# A nanobody at the surface of a DUF3055 protein

Our target was a DUF3055 domain-containing protein from the Bacillaceae, or possibly one domain of it. The site took in aromatic loops, a stretch of strand and neighbouring helices bearing charged residues.

Here is the target: MINGIEKIYENSENVKVHYVGFITNNARYDFAITYSTMFFGKSLLTCLQTGRTMLVDGEDIQDPEHFCRLFNHCDDQEFQTLSNFFSTKIPSSFHSEQY

And here is the starting nanobody: QVQLQESGGGLVQAGGSLRVSCAASGRSLKYYATAWFRQAPGKEREFLAAMVGKGIIFYGDSVRGRFTISRDYAKNSVDLQLDGLRPEDTAVYYCAATTLLDGLDDDEEYDYWGQGTQVTVSS

The two are predicted to dock like this:
């Protein structure tokens, strides 16, 4: 390391960020959705209360084992509520792309 | 729904090089944070490197400068080039993937795992 800093990468972009706060019967949620171009069509979903961030598309929000990890507690009923809510906000990228 | 398979392990002399590869089926690895870990007998699993998105890269402290992570989009693989190998680098090398971006050096945050490939470095 020379001059105290060694840059490994640097990128920038201008993107839409959608902030949403809502309540369910169980909890209050505050999220930011960043529609980044860096992640091949997936969005960044950030819980503003915890800082936890997940790469998501329409398929990811339908998977309780993974989607609920963004939340401290996510029983089946809460998962369905959250999944339905985010389904109108998170674009699907699950189609023609194969590896 | 991604399945991971490591390859490229083997026996190599100290000072040598080896490339391990993590190939995926089911979905493209470009949609995941993809990481390499290793585990030597009797030791905790150690984070080596991770790649997210279009070239966001993280390295573990112990391997910075010696190991290089890269992506091959055509092969749907994330590779780790192991240079300057030492006997203490002997371990099983594991590939893992997740969509959760916090704690990328924490093996408990990874959802998908390969079965590992053995790297053995002789003196």
């Amino acid at each position: 390391m020379i001059n105290g800093i060694e840059k490994i990468y640097e990128n920038s972009e201008n993107v839409k960020v959608h902030y949403v706060g809502f309540i369910t019967n169980n909890a209050r949620y505050d999220f930011a959705i960043t529609y980044s171009t860096m992640f091949f069509g997936k969005s960044l979903l950030t819980c503003l209360q915890t800082g936890r961030t997940m790469l998501v598309d329409g398929e990811d929000i339908q998977d309780p084992e993974h989607f609920c990890r963004l939340f401290n507690h996510c029983d089946d009923q809460e998962f369905q509520t959250l999944s339905n809510f985010f389904s109108t906000k998170i674009p699907s990228s699950f189609h023609s792309e194969q590896y | 729904q991604v399945q991971l398979q490591e390859s490229g392990g083997g026996l190599v002399q100290a000072g040598g090089s080896l490339r391990v590869s993590c190939a995926a089926s089911g979905r493209s690895l470009k949609y995941y944070a993809t990481a390499w870990f290793r585990q030597a007998p009797g030791k905790e699993r150690e984070f080596l490197a991770a790649m997210v998105g279009k070239g966001i890269i993280f390295y573990g402290d112990s391997v910075r400068g010696r190991f290089t992570i890269s992506r091959d989009y055509a092969k749907n693989s994330v590779d780790l080039q192991l240079d300057g190998l030492r006997p203490e680098d002997t371990a099983v090398y594991y590939c893992a993937a997740t969509t959760l971006l916090d704690g990328l050096d924490d093996d408990e945050e990874y959802d998908y795992w390969g079965q590992g490939t053995q790297v053995t470095v002789s003196s």

I will number residues sequentially along each chain, without an antibody scheme. At the start, the nanobody's CDR1 and CDR2 loops gathered around target Met38, Phe39 and Phe40. CDR3 ran along the target strand from Arg52 to Leu55 and reached the helix carrying His66 and Arg69.

Each candidate was made from the best design so far, the working design, and compared with it. All structures and outcomes came from computation, with nothing measured by experiment.

## CDR3 at the strand, CDR1 and CDR2 at the aromatic loop

Let us begin in CDR3. In the Asp102Asn candidate, the predicted bond with the target was stronger than in the starting design. Aspartate had formed a salt bridge with target Arg52. Asparagine gave that up, still rested against the arginine, and hydrogen-bonded to the backbone of target Gly51 and Thr53. An amide can donate hydrogen bonds where a carboxylate cannot, which may have outweighed the lost charge. This became the working design.

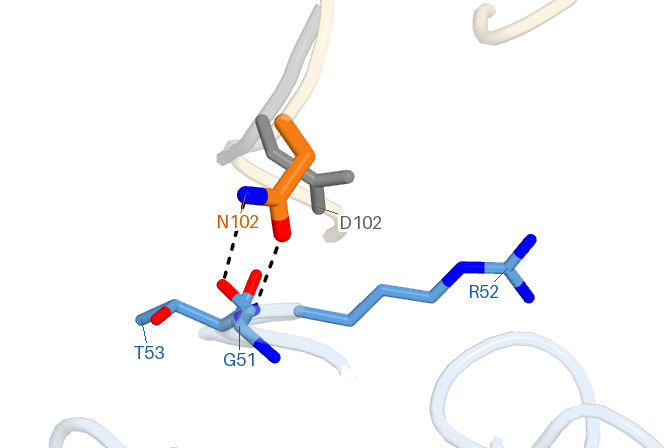
Asp102Asn beside target Gly51, Arg52 and Thr53, with the old side chain gray, the new one orange and target residues blue. Each close-up shows one of several predicted models, with close polar atoms joined by dashes; only those that persist from model to model count as bonds in the text.

After Tyr31Phe + Asn102Gln, predicted affinity was reduced. In CDR1, phenylalanine kept the tyrosine's contacts with target Phe40 and Lys42, while in CDR3 the longer glutamine lost the hydrogen bonds to the target backbone. That points toward the glutamine, although neither mutation was tested alone.

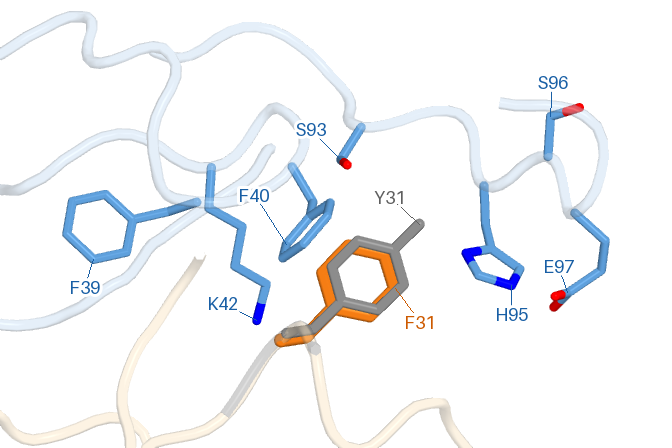
Tyr31Phe near target Phe39, Phe40 and Lys42.

In the Gly53Val candidate, modelled recognition of the target was far poorer than in the working design. This CDR2 glycine had only grazed target Met38, Phe39 and Phe40. With valine, the nanobody could not be placed reliably, so I can only suggest that the loop needed glycine's small size or backbone freedom.

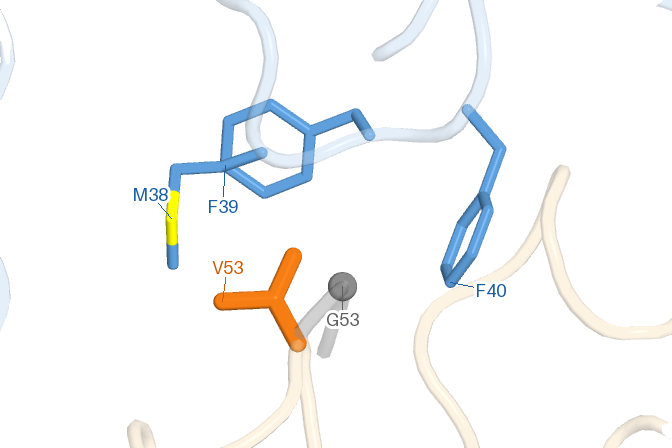
Gly53Val laid onto the earlier design's pose, beside target Met38, Phe39 and Phe40.

Lys30His + Tyr31Gln, both in CDR1, made for a better predicted binder. Histidine stayed against target Phe40 but gave up a salt bridge that lysine had made to target Glu97. Glutamine preserved the tyrosine's contacts, and added hydrogen bonds to target Ser93 and the backbone of Phe40. The nanobody's framework Arg71 also settled against that ring. The new hydrogen bonds plausibly helped, but the credit belongs to the pair, and both were carried forward.

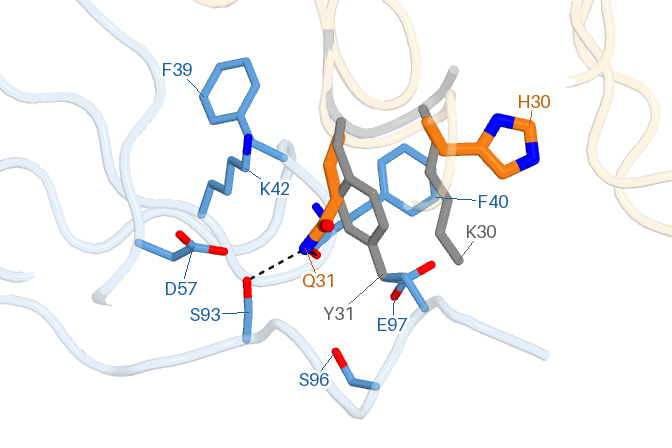
Lys30His + Tyr31Gln among target Phe40, Lys42, Ser93 and Glu97.

For His30Lys + Asn102Tyr, the computed strength of binding shrank sharply. The restored lysine still lay against target Phe40, but nanobody Arg71 no longer did. Tyrosine kept contact with target Arg52 and exchanged the hydrogen bonds to the backbone of target Gly51 and Thr53 for bonding to that of Arg69. With both ends of the interface altered, we cannot apportion the loss.

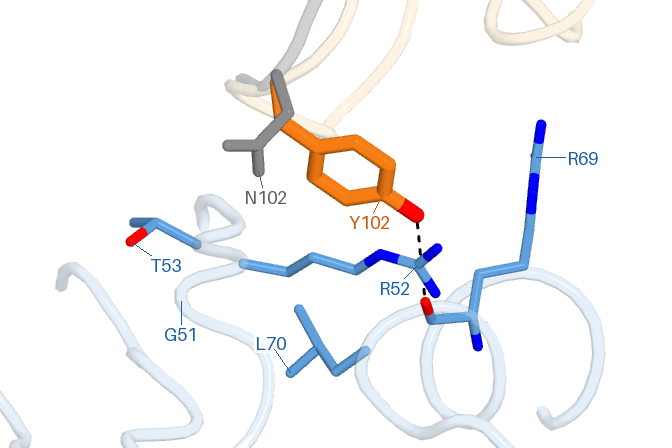
Asn102Tyr near target Arg52, Thr53 and Arg69.

For Val52Phe + Asn102Gln, the prediction came back worse. In CDR2, phenylalanine met target Phe39 just as valine had. Glutamine again lost the backbone hydrogen bonds, and now scarcely reached target Arg52, while nanobody Arg71 left target Phe40. The recurrence suggests that glutamine fitted poorly here, without proving it.

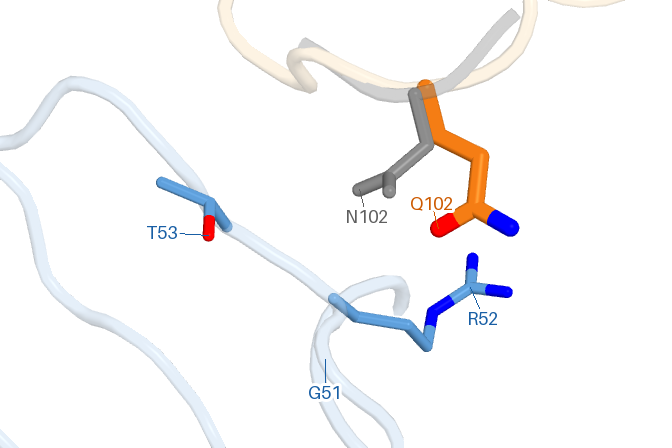
Asn102Gln beside target Gly51, Arg52 and Thr53.

## The CDR2 edge, and CDR3 between strand and helix

In the Ile57Met candidate, the predicted bond with the target was about as strong as in the working design. This CDR2 isoleucine had only brushed target Ile8 and Tyr9. The longer, flexible methionine rested on Tyr9, but the contact brought no evident benefit, and isoleucine stayed.

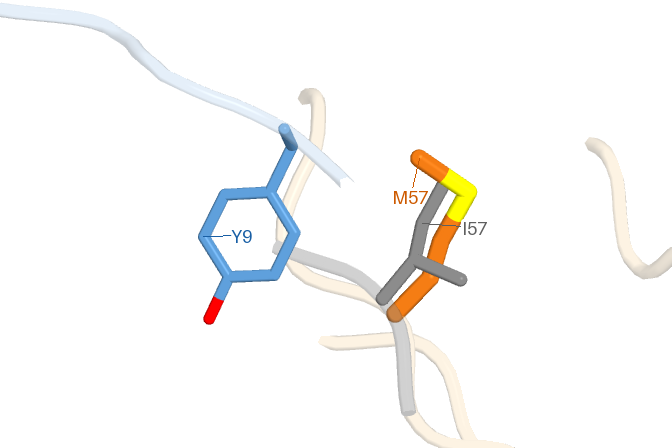
Ile57Met next to target Tyr9.

After Leu100Phe + Asn102Phe, both in CDR3, predicted affinity improved. Leucine had touched only target Met54, whereas the ring replacing it also reached target His66 and Arg69. Nanobody Phe102 lay against target Arg52, though the asparagine's hydrogen bonds were gone. Nearby, nanobody Thr99 gained hydrogen bonds to target Lys42 and the Leu55 backbone. Aromatic faces pair well with arginine and histidine, which may explain why the trade paid. Both mutations entered the working design.

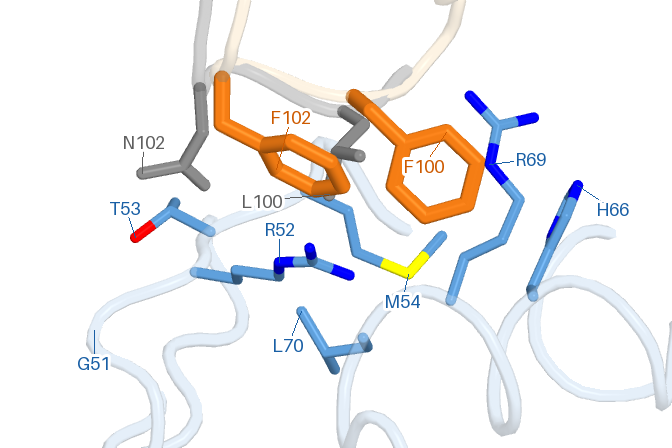
Leu100Phe + Asn102Phe with target Arg52, Met54, His66 and Arg69.

In the Phe102Leu candidate, modelled recognition was poorer than in the working design. Leucine made only glancing contact with target Thr50, Gly51 and Arg52, and nanobody Thr99 lost its newly gained hydrogen bonds. Here we have an isolated comparison, and it suggests that being hydrophobic was not enough: a flat ring probably covered the arginine better than a branched chain.

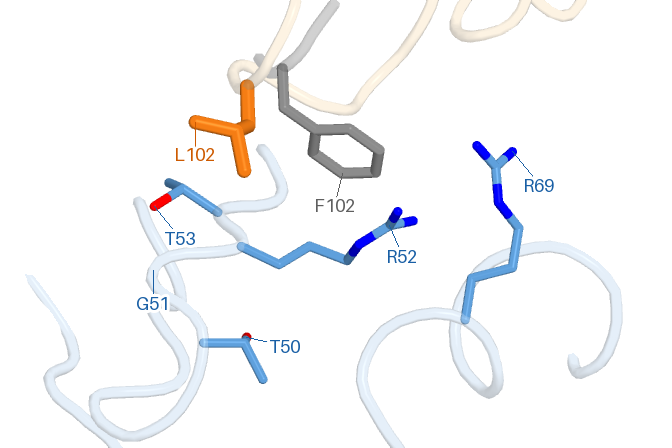
Phe102Leu beside target Thr50, Gly51 and Arg52.

Thr99Phe, also in CDR3, made for a worse predicted binder. The main chain still paired with target Leu55, and the ring lay against target Asp60 and His66. But the threonine's hydrogen bonds to target Lys42 and the Leu55 backbone disappeared with its hydroxyl. A bulky ring beside a carboxylate was apparently a poor exchange.

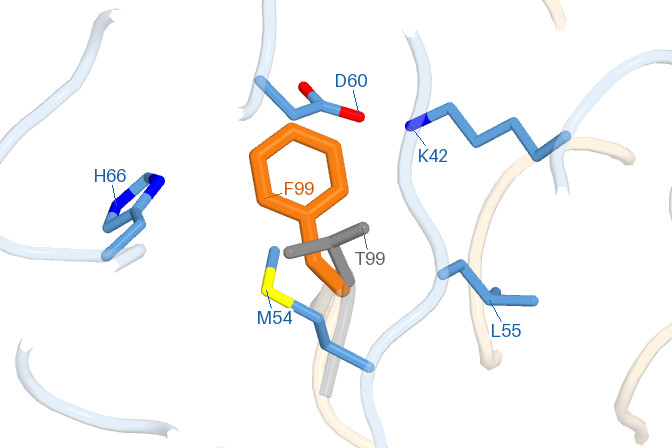
Thr99Phe among target Lys42, Leu55, Asp60 and His66.

For Ala33Leu + Thr99Val, the computed strength of binding persisted at about the same level. In CDR1, leucine hardly reached target Leu55, much like alanine. Valine kept the main-chain pairing with that residue, but lost the hydroxyl's hydrogen bonds and the contact with target His66. So those bonds may have mattered less than a compact shape, unless the leucine somehow compensated. Neither mutation was kept.

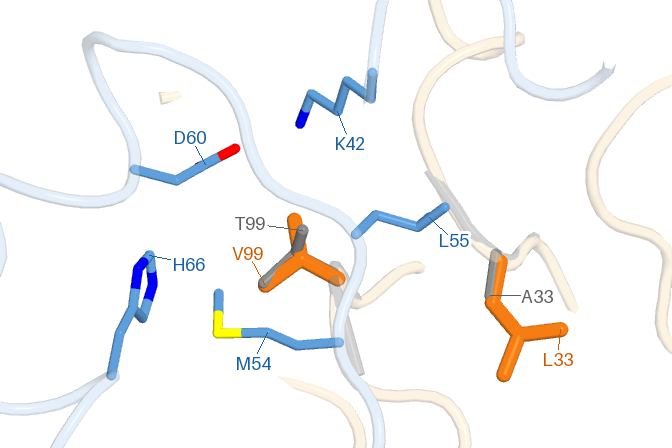
Ala33Leu + Thr99Val near target Lys42, Leu55 and His66.

For Ile57Arg, back in CDR2, the prediction showed no real difference. In this working design, isoleucine rested on target Ile8. Arginine instead hydrogen-bonded to that residue's backbone and lay against target Tyr9. The position seemed tolerant of quite different chemistry, and isoleucine remained.

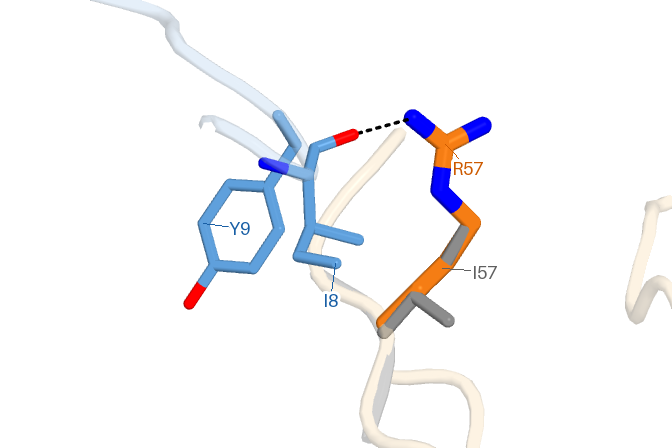
Ile57Arg beside target Ile8 and Tyr9.

## The CDR1 rim and the CDR3 strand pairing

In the Ser28Tyr candidate, the predicted bond with the target was far weaker than in the working design. This CDR1 serine had made no lasting contact, and tyrosine merely skimmed target Tyr99. Elsewhere, nanobody Gln31 and Arg71 stopped packing against target Phe40, and nanobody Thr99 lost its hydrogen bond to target Lys42. The local contacts did not explain the drop; perhaps the large ring shifted the loop.

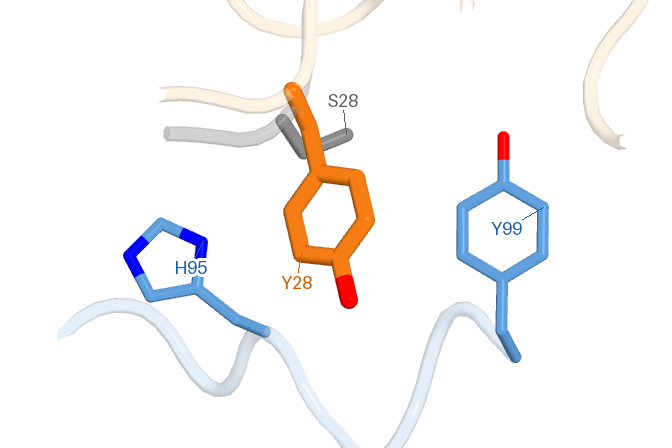
Ser28Tyr near target His95 and Tyr99.

After Arg27His + Leu101Ala, predicted affinity was greatly reduced. The CDR1 arginine had formed a salt bridge with target Glu59. The CDR3 leucine had paired its backbone with target Thr53 and packed against both that residue and target Leu55. No dependable arrangement of the complex emerged, so the new contacts were unknown. Losing the charge, the hydrophobic bulk or both could have been responsible.

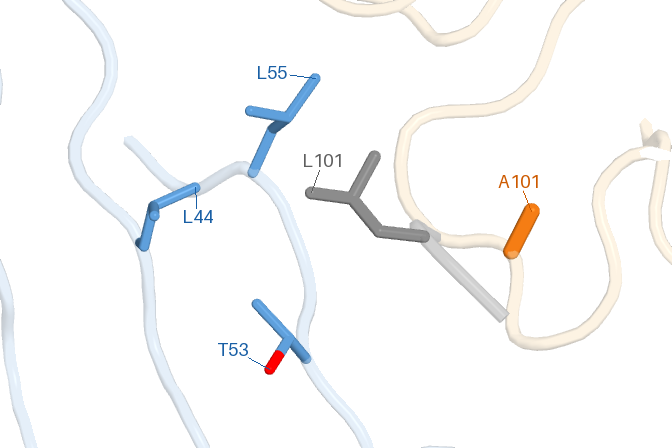
Leu101Ala laid onto the earlier design's pose, with target Leu44, Thr53 and Leu55.

In the Thr99Trp + Leu101Thr candidate, modelled recognition was far poorer. Tryptophan spread across target Met54, Asp60, Asp63 and His66, but lacked the old hydroxyl's hydrogen bonds, and nanobody Phe100 lost its hold on target His66. The new threonine kept the backbone pairing with target Thr53 but no longer packed against it. Crowding at one position and thinner packing at the other would be a reasonable reading.

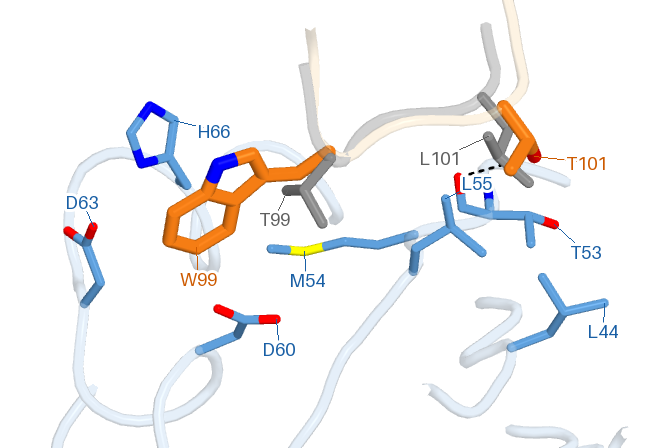
Thr99Trp + Leu101Thr with target Thr53, Met54, Leu55, Asp60, Asp63 and His66.

Gln31Glu + Thr98Ile made for a far worse predicted binder. In CDR1, glutamate gained a hydrogen bond to target His95, but lost those to target Phe40, Lys42 and Ser93, and brought a negative charge close to target Asp57. In CDR3, isoleucine only grazed target Arg69, as threonine had, while neighbouring nanobody Thr99 lost its side-chain hydrogen bonds. Repulsion was a plausible contributor, though it was not isolated. The working design stood.

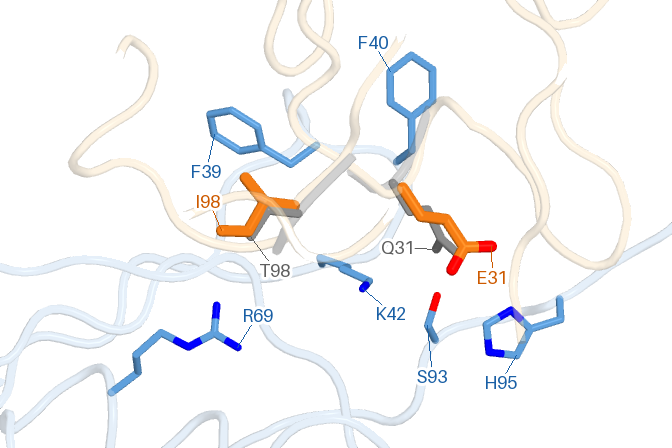
Gln31Glu + Thr98Ile with target Phe40, Lys42, Arg69, Ser93 and His95.

## The whole interface

The best design overall carried Lys30His + Tyr31Gln + Leu100Phe + Asp102Phe. It was predicted to bind far better than the start, and its interface was modelled with confidence.

Here is its sequence: QVQLQESGGGLVQAGGSLRVSCAASGRSLHQYATAWFRQAPGKEREFLAAMVGKGIIFYGDSVRGRFTISRDYAKNSVDLQLDGLRPEDTAVYYCAATTFLFGLDDDEEYDYWGQGTQVTVSS

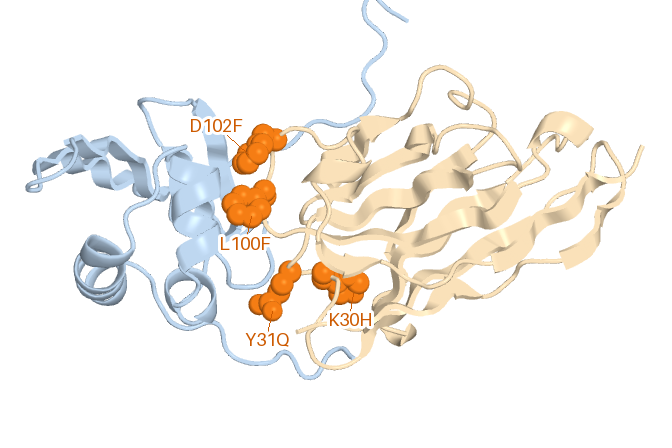
The whole final complex, with the target pale blue, the nanobody pale orange and the side chains that differ from the start as orange spheres.

So what did this target want from a binder? In CDR3, the predictions favored backbone pairing through nanobody positions 99 and 101, with a compact side chain at 99 and leucine retained at 101. They favored phenylalanines at 100 and 102, the first against target Met54, His66 and Arg69, the second against target Arg52.

Around the target's aromatic loop, they favored nanobody His30 together with a neutral, hydrogen-bonding Gln31, and glycine at 53. Nanobody Val52, Lys54, Ile56, Arg71 and Tyr73 completed that patch, while position 57 appeared permissive. Nanobody Arg27 supplied a salt bridge to target Glu59, as nanobody Glu109 and Asp111 did to target Arg69, though none was tested alone.

On the nanobody, the predictions argued against valine at 53, large rings at 28 or 99, and replacing the ring at 102 with leucine. More tentatively, because those mutations came in pairs, they also argued against a negative charge at 31, a smaller residue at 101, and glutamine or tyrosine at 102.